An antibody at this site on a DUF4031 domain-containing protein faced mixed chemistry: an arginine-rich helix, loops carrying both kinds of charge, and scattered nonpolar side chains. All structures and outcomes described here were model predictions, not experimental results.

Target sequence: MIYVDSPVWPAHGRLWAHLVSDTSLAELHIFAELLGAPRRGFDRDHYDIPSERVPVAIWLGAQATTSRHIARMLRAAGLRRPKHLTTPRPDLPVFLG

Starting Fv: VH: EVKLEESGGGLVQPGGSMKLSCATSGFTFSNYIMDWVRQSPEKGLEWVAEIYPKSNGGATYYAESVKGRFTISRDDSKRRVYLQMNTLRAEDTGIYYCTGGDVYYDYAQYWGQGTLVTVSA VL: DVVMTQTPLSLPVSLGNQASISCRSSQSLDDEFTGRGFHWYLQKPGQSPKLLIYKISNRYSGVPDRFSGSGSGTDFTLKISRVEAEDLGVYFCSQASEETDTFGSGTKLEIK

Here is the predicted structure of the unmutated complex.
Amino acid sequence: MIYVDSPVWPAHGRLWAHLVSDTSLAELHIFAELLGAPRRGFDRDHYDIPSERVPVAIWLGAQATTSRHIARMLRAAGLRRPKHLTTPRPDLPVFLG
Amino acid sequence: EVKLEESGGGLVQPGGSMKLSCATSGFTFSNYIMDWVRQSPEKGLEWVAEIYPKSNGGATYYAESVKGRFTISRDDSKRRVYLQMNTLRAEDTGIYYCTGGDVYYDYAQYWGQGTLVTVSA
Amino acid sequence: DVVMTQTPLSLPVSLGNQASISCRSSQSLDDEFTGRGFHWYLQKPGQSPKLLIYKISNRYSGVPDRFSGSGSGTDFTLKISRVEAEDLGVYFCSQASEETDTFGSGTKLEIK
């Protein structure tokens, strides 16, 4: 299942949301391609997507949920990649369009 | 108009049981995360339990102080949330609020008026 | 559990003056998923709590622009630029971590 939270994270003059899969990174990458989210927007266990793309993600079948529930689901599925175990976060993505 | 109305509170002895109910209207209940929050003079506001919509797997979460004793449930056809409270203790005394928020939000958007639960010998 | 400590517990203020309420968390709330799960509620006399500021700095619908929220890490602040009589009551901060929700002890705003 693909999940998306509320677009409340400010960066680069925009608001951003997290897009995740509770199943696999492969499912997430396929969904992100359908959504048009660039691969550089991928950060260990999620994509960052801008607020204007959140309704499109939901239309494509993503389920709206809380950031807290996303963190709980990723941990339970063993998909959580904490920041302290990885390289610094890349720049936020530029969407085509 | 959004309405949340708690009922089922009252006086109960330690070790007893009680079931609270929350009737809701004015929003799409099936999309809402529902919580119980209690308030007492000694502890202030305490989160008690939370239940997610079916679209989120119907997940439930409990405060450590009530885990194993309390059960949150929902009936989407009736637009109701319930709190079954077993093995009640004096420290469970307080005003119990039903709260709701859209799945996008991790905050209590709507609050009921509360129902008083008194656990006393 | 994340402990939320509010100061002051009681805040007498003259109408028209600024009020400032602090909330400190026992753990940093700078998590990449849940670090925006900090909110302010107002409980007016005889009423249940109502949402005031969500996700640190966003005013809920119908909340006047004299209310502002700010903060990061462990330190958060609610400011009221010009206190009006309708602002009286008890203000609560809250956080939503991965495991639990917790609330501050409350700050009672009252007329001096």
């Amino acid at each position: 299942m693909i999940y998306v939270d509320s677009p409340v994270w400010p960066a680069h003059g925009r608001l951003w949301a997290h897009l995740v899969s509770d199943t696999s990174l492969a499912e997430l990458h396929i969904f992100a391609e359908l959504l048009g989210a660039p691969r550089r927007g991928f950060d260990r266990d999620h994509y960052d997507i801008p607020s204007e793309r959140v309704p499109v993600a939901i239309w494509l079948g993503a389920q709206a949920t809380t950031s807290r529930h996303i963190a709980r689901m990723l941990r339970a599925a063993g998909l959580r990649r904490p920041k302290h175990l990885t390289t610094p976060r890349p720049d936020l993505p530029v969407f085509l369009g | 108009e959004v309405k949340l109305e708690e009922s089922g509170g009252g006086l109960v002895q330690p070790g007893g049981s009680m079931k609270l109910s929350c009737a809701t209207s004015g929003f799409t209940f099936s999309n809402y995360i529902m919580d119980w929050v209690r308030q007492s003079p000694e502890k202030g506001l305490e989160w008690v339990a939370e239940i997610y919509p079916k679209s989120n797997g119907g997940a439930t979460y409990y405060a450590e102080s009530v885990k194993g004793r309390f059960t949150i449930s929902r009936d989407d056809s009736k637009r109701r949330v319930y709190l079954q409270m077993n093995t009640l203790r004096a420290e469970d005394t307080g005003i119990y609020y039903c709260t709701g928020g859209d799945v996008y939000y991790d905050y209590a958007q709507y609050w009921g008026q509360g129902t008083l639960v008194t656990v006393s010998a | 559990d994340v402990v939320m400590t509010q100061t002051p517990l009681s805040l007498p203020v003259s109408l028209g003056n600024q009020a400032s309420i602090s909330c400190r968390s026992s753990q940093s709330l700078d998590d990449e998923f849940t670090g925006r799960g900090f909110h302010w509620y107002l409980q007016k006399p005889g009423q249940s709590p109502k949402l005031l500021i969500y996700k640190i700095s966003n005013r809920y619908s119908g909340v006047p622009d004299r209310f502002s929220g700010s903060g990061s890490g462990t330190d958060f602040t609610l400011k009221i630029s010009r206190v009006e009589a309708e602002d009286l009551g008890v203000y609560f901060c809250s956080q939503a971590s991965e495991e639990t929700d917790t609330f501050g002890s409350g700050t009672k705003l009252e007329i001096k």

Numbering is sequential along each chain. Binder residues are marked VH or VL, and unmarked residues belong to the target. Each candidate was compared with its parent sequence, the best design up to that point.

## Candidate 1

VH Ala59Val, VH Val103Lys and VL Arg36Tyr came together. VH Val103 had rested against Ala64 and Thr65, while VH Ala59 grazed His69 and VL Arg36 grazed Val8, Trp9 and Pro10. Per the model, the swaps probably impaired recognition severely. No reliable pose emerged. Lysine may have suited the valine's close packing poorly, but no swap was isolated.

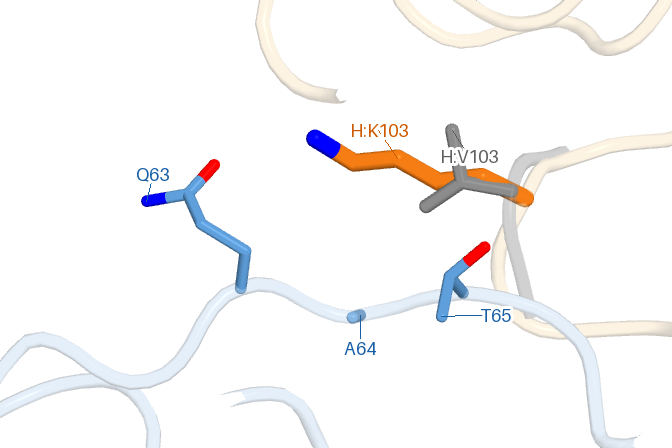
VH Val103Lys near Gln63, Ala64 and Thr65, with the old side chain gray, the new one orange and target residues blue. In every panel, a dashed line is a polar contact in that particular model; a bond that most other predictions lack is treated as absent in the text.

## Candidate 2

VH Glu50Tyr removed an acid paired with Arg68 and Arg72. VH Asn56Asp replaced an amide that touched His69 and hydrogen-bonded to Thr65 and the Ala64 backbone. Binding-wise, the variant was predicted to be impaired. Its placement was uncertain, though losing a countercharge or a hydrogen-bond donor could explain the decline.

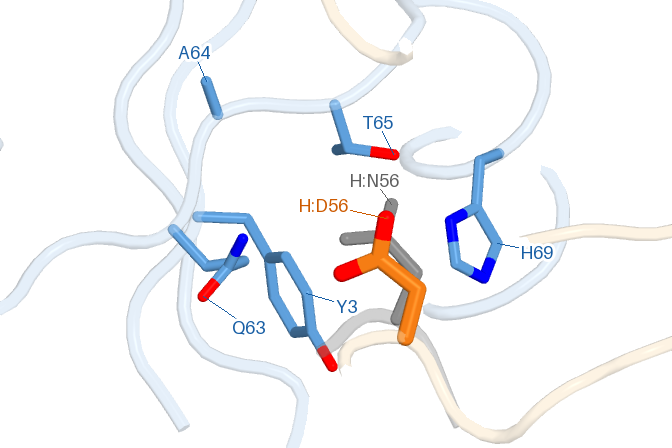
VH Asn56Asp near Ala64, Thr65 and His69.

## Candidate 3

VH Val103Glu, beside Ala64 and Thr65, joined VL Glu32Arg and VL Glu98Asp. VL Glu32 had formed salt bridges with Arg44 and Arg80, and VL Glu98 with Arg75. With these swaps made, recognition was expected to deteriorate sharply. The model settled on no pose. Reversed charge, a shorter acid and a new charge at a packing position were all possible causes.

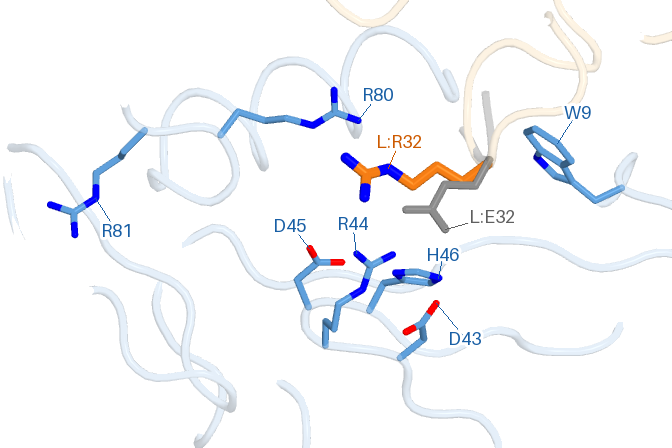
VL Glu32Arg near Asp43, Arg44, Asp45 and Arg80.

## Candidate 4

VL Ser97Trp enlarged a CDR-L3 residue that only brushed Arg68. With it installed, the Fv was modelled as a roughly equivalent binder, and the swap was not kept. The indole also just brushed Arg68, so its bulk apparently found little to cover.

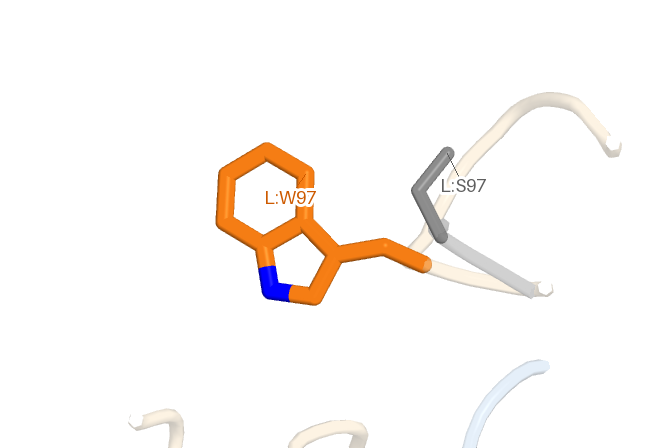
VL Ser97Trp, with no target residue near enough to draw.

## Candidate 5

VH Tyr52His and VH Asn56Lys altered two CDR-H2 residues lying against His69. The tyrosine had hydrogen-bonded to Thr66, and the asparagine to Ala64 and Thr65. With both swaps applied, predicted binding was greatly reduced. No dependable pose remained, perhaps because a shorter ring and a long cation could not reproduce those bonds.

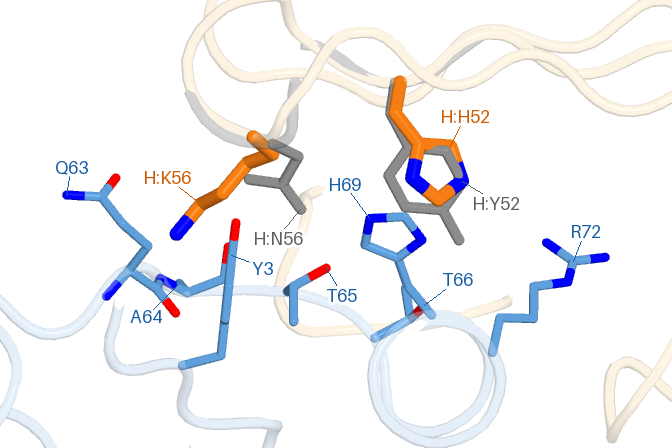
VH Asn56Lys and VH Tyr52His, laid onto the earlier design's pose, near Ala64, Thr65, Thr66 and His69.

## Candidate 6

VH Tyr52Lys alone replaced the ring that engaged Thr66 and His69. Per the model, it probably damaged recognition badly. The complex could not be placed with confidence. Lysine presumably lacked the flat face needed against His69, and it brought positive charge toward a basic helix.

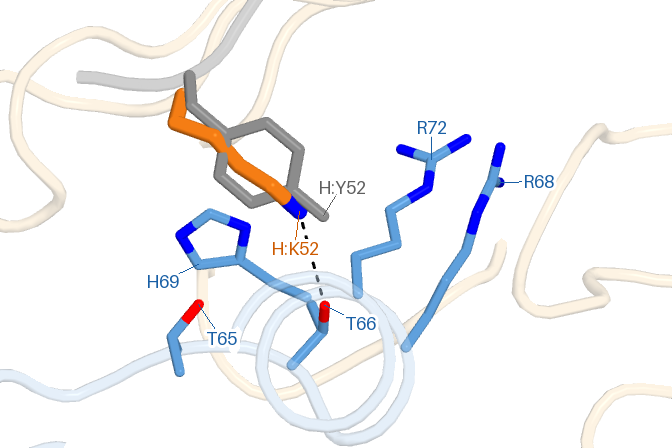
VH Tyr52Lys near Thr66, Arg68, His69 and Arg72.

## Candidate 7

VH Tyr104Phe removed the hydroxyl from a CDR-H3 ring touching Ser6 and Val54. In computed binding, the variant was improved, and it became the parent sequence. The ring kept both contacts and added Val4, Asp5, Ile58 and Ala64, although VH Tyr61 let go of His69. Without a hydroxyl to solvate, it probably settled more easily into this largely nonpolar patch.

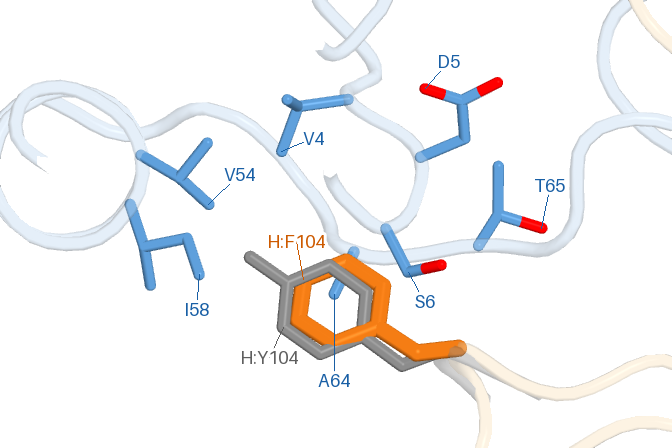
VH Tyr104Phe among Val4, Asp5, Ser6, Val54, Ile58 and Ala64.

## Candidate 8

VH Ser55Leu, VL Arg36Ile and VL Asp101Tyr replaced, respectively, a glancing contact with Gln63, packing against Val8 and Trp9, and a salt bridge to Arg68. Recognition was predicted to deteriorate. The leucine stayed marginal, the isoleucine had no lasting contact, and the tyrosine lay against Arg68 and hydrogen-bonded to it. VL Glu98 gained a bridge to Arg80, but VH Asn56 lost Thr65 and His69. Lost packing and a looser CDR-H2 may have outweighed the gains.

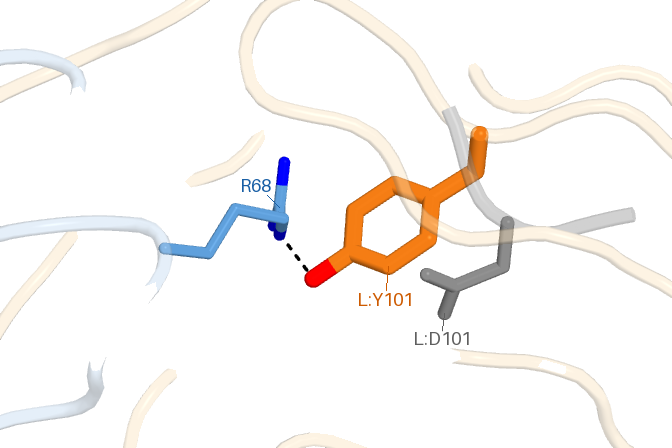
VL Asp101Tyr beside Arg68.

## Candidate 9

VH Phe104Tyr restored the hydroxyl at the nonpolar patch, and VL Glu32Arg reversed the charge facing Arg44 and Arg80. With both installed, the Fv was modelled as an inferior binder. The ring lost Val4, Val54 and Ile58. The arginine reached Trp9 and paired with Asp48, but both original bridges disappeared. Given candidate 7, the hydroxyl likely contributed, leaving the arginine's share uncertain.

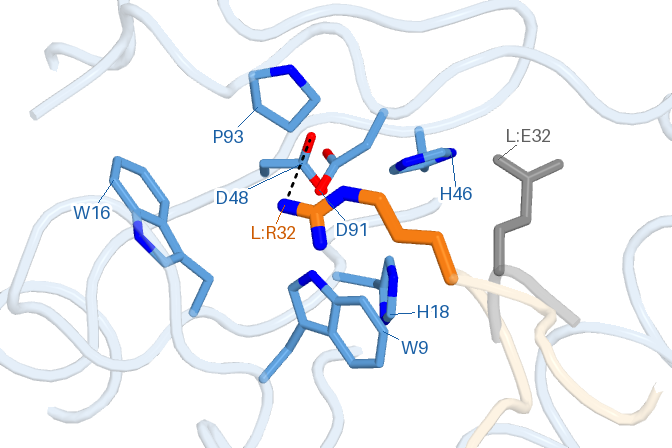
VL Glu32Arg near Trp9, His18 and Asp48.

## Candidate 10

VH Gly58Tyr changed a position without lasting contact, VL Arg36Lys one against Val8 and Trp9, and VL Asp101Thr one bridged to Arg68. With these applied, predicted binding was enhanced, and all three entered the parent sequence. The tyrosine remained off the target, the lysine preserved the packing, and the threonine hydrogen-bonded to Arg68. VH Tyr61 regained His69, while VH Phe104 lost Val54. A neutral partner for Arg68 apparently sufficed here, but no single swap could be credited.

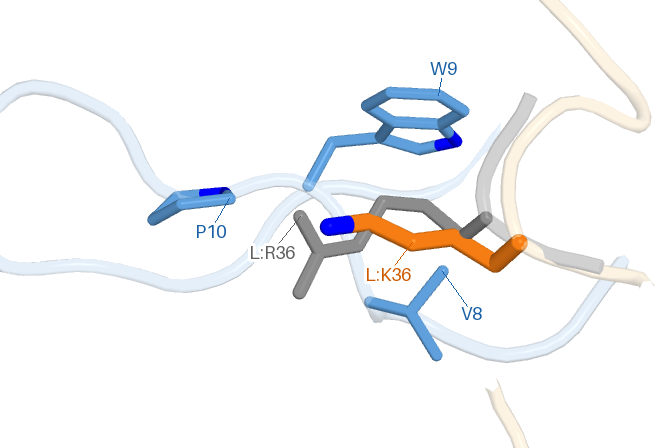
VL Arg36Lys beside Val8, Trp9 and Pro10.

## Candidate 11

VH Tyr52His, at Thr66 and His69, came with VL Asp31Asn, at the edge of Trp9, and VL Ala96Glu, against Arg68. Per the model, the set probably impaired recognition greatly. The histidine hydrogen-bonded to His69 but lost Thr66, the asparagine grazed Arg80, and the glutamate bridged to Arg68. VH Asn56 lost its bond to Ala64, and VL packing at Val8 and Trp9 thinned. As in candidates 5 and 6, removing the tyrosine was a likely cost, which new salt bridges did not offset.

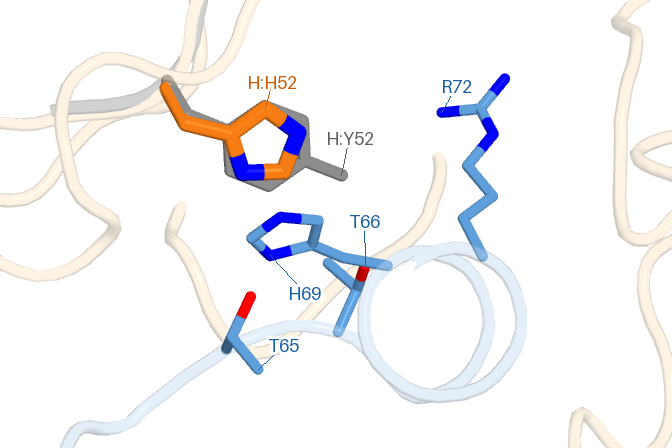
VH Tyr52His near Thr66 and His69.

## Candidate 12

VH Gly101Ala added a methyl at a CDR-H3 position with no stable target contact, and VL Lys55Asn shortened a CDR-L2 residue resting on Val8. Binding-wise, the variant was predicted to be much improved, and it became the parent sequence. The alanine stayed off the target, the asparagine only skimmed Val8, and VL Glu98 gained packing against Arg75. These contacts did not explain so large a gain. A stiffer loop or reduced positive charge might have helped.

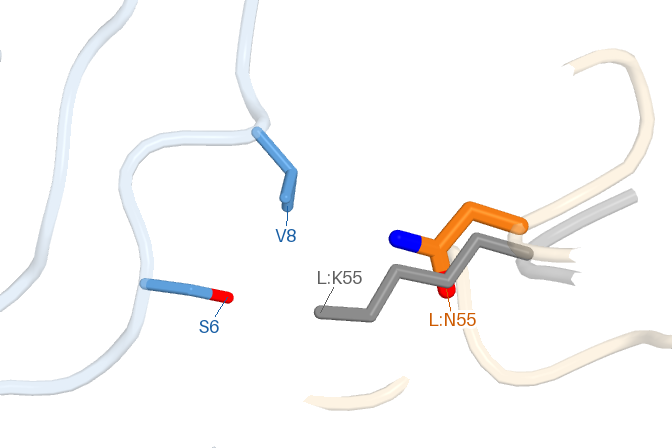
VL Lys55Asn near Ser6 and Val8.

## Candidate 13

VH Val103Ala trimmed a residue that touched Ala64 and shared a backbone-to-backbone hydrogen bond with Thr66. Recognition was expected to continue essentially unaltered, and the valine stayed. Both contacts survived and VH Phe104 picked up Val4, suggesting that the valine's branches added little.

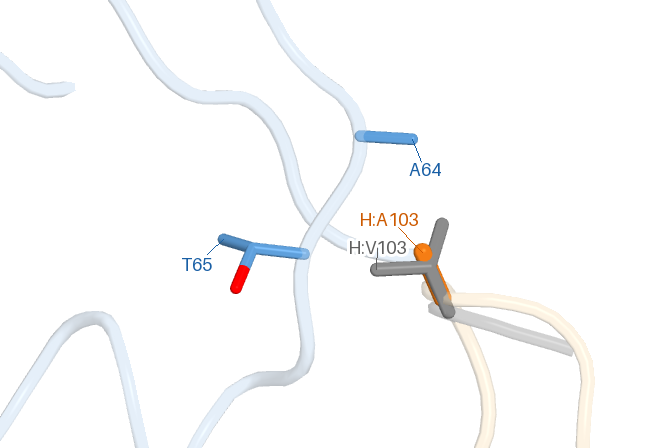
VH Val103Ala beside Ala64 and Thr65.

## Candidate 14

VH Ala59Gly removed a methyl that scarcely reached His69. With it installed, the Fv was computed to be a comparable binder, so the parent sequence stood. The glycine made no lasting contact, while VH Asn56 gained a hydrogen bond to His69. The methyl seemed dispensable.

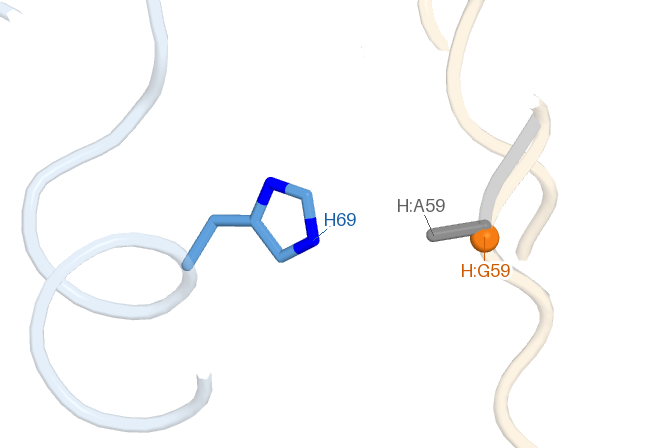
VH Ala59Gly near His69.

## Candidate 15

VH Asp106Leu replaced a CDR-H3 acid on the fringe of Thr66 and Arg68. With it applied, modelled binding was sharply reduced, and the swap was dropped. The leucine had no stable contact. Despite some gains elsewhere, bonds were lost from VH Val103 to Thr66, VL Glu32 to Arg80 and VL Phe33 to Ser67. The aspartate may have supported the loop's shape or complemented the helix's charge.

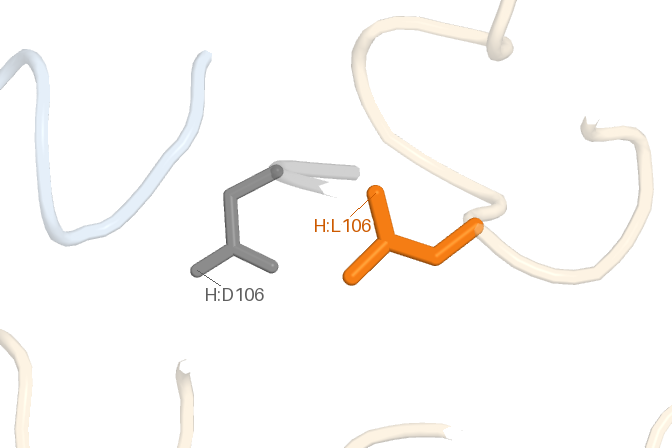
VH Asp106Leu, with the old binder laid onto the new pose and no target residue near enough to draw.

## The resulting design

Candidate 12 was the best overall, predicted to be far better than the start and to form a confidently placed interface. It carried Gly58Tyr, Gly101Ala and Tyr104Phe in VH, and Arg36Lys, Lys55Asn and Asp101Thr in VL.

Final Fv: VH: EVKLEESGGGLVQPGGSMKLSCATSGFTFSNYIMDWVRQSPEKGLEWVAEIYPKSNGYATYYAESVKGRFTISRDDSKRRVYLQMNTLRAEDTGIYYCTGADVFYDYAQYWGQGTLVTVSA VL: DVVMTQTPLSLPVSLGNQASISCRSSQSLDDEFTGKGFHWYLQKPGQSPKLLIYNISNRYSGVPDRFSGSGSGTDFTLKISRVEAEDLGVYFCSQASEETTTFGSGTKLEIK

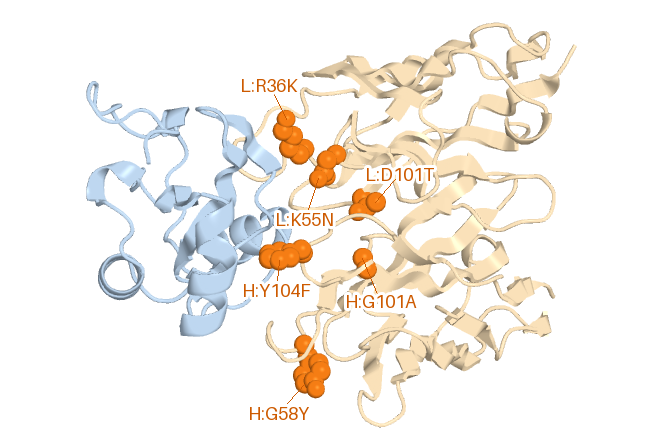
The final complex, with the target pale blue, the binder pale orange and side chains differing from the start as orange spheres.

## What the predictions favored

The predictions favored phenylalanine over tyrosine at VH 104, against Ile58 and Ala64, and tyrosine at VH 52, against Thr66 and His69. VH Asn56 and VH Tyr61 added hydrogen bonds nearby. VL Phe33, never varied, nestled among His18, His46, Ile70 and Leu74. Glutamates met the arginines: VH 50 at Arg72, VL 32 at Arg44 and Arg80, and VL 98 at Arg75.

Valine or alanine served at VH 103. VH Tyr58, VL Lys36 and VL Thr101 were favored as a group, and VH Ala101 and VL Asn55 as a pair. The clearest things to avoid were replacing VH Tyr52 and putting leucine in place of VH Asp106. Charge at VH 103 or VH 56 and arginine at VL 32 also looked unfavorable, although these appeared only alongside other swaps.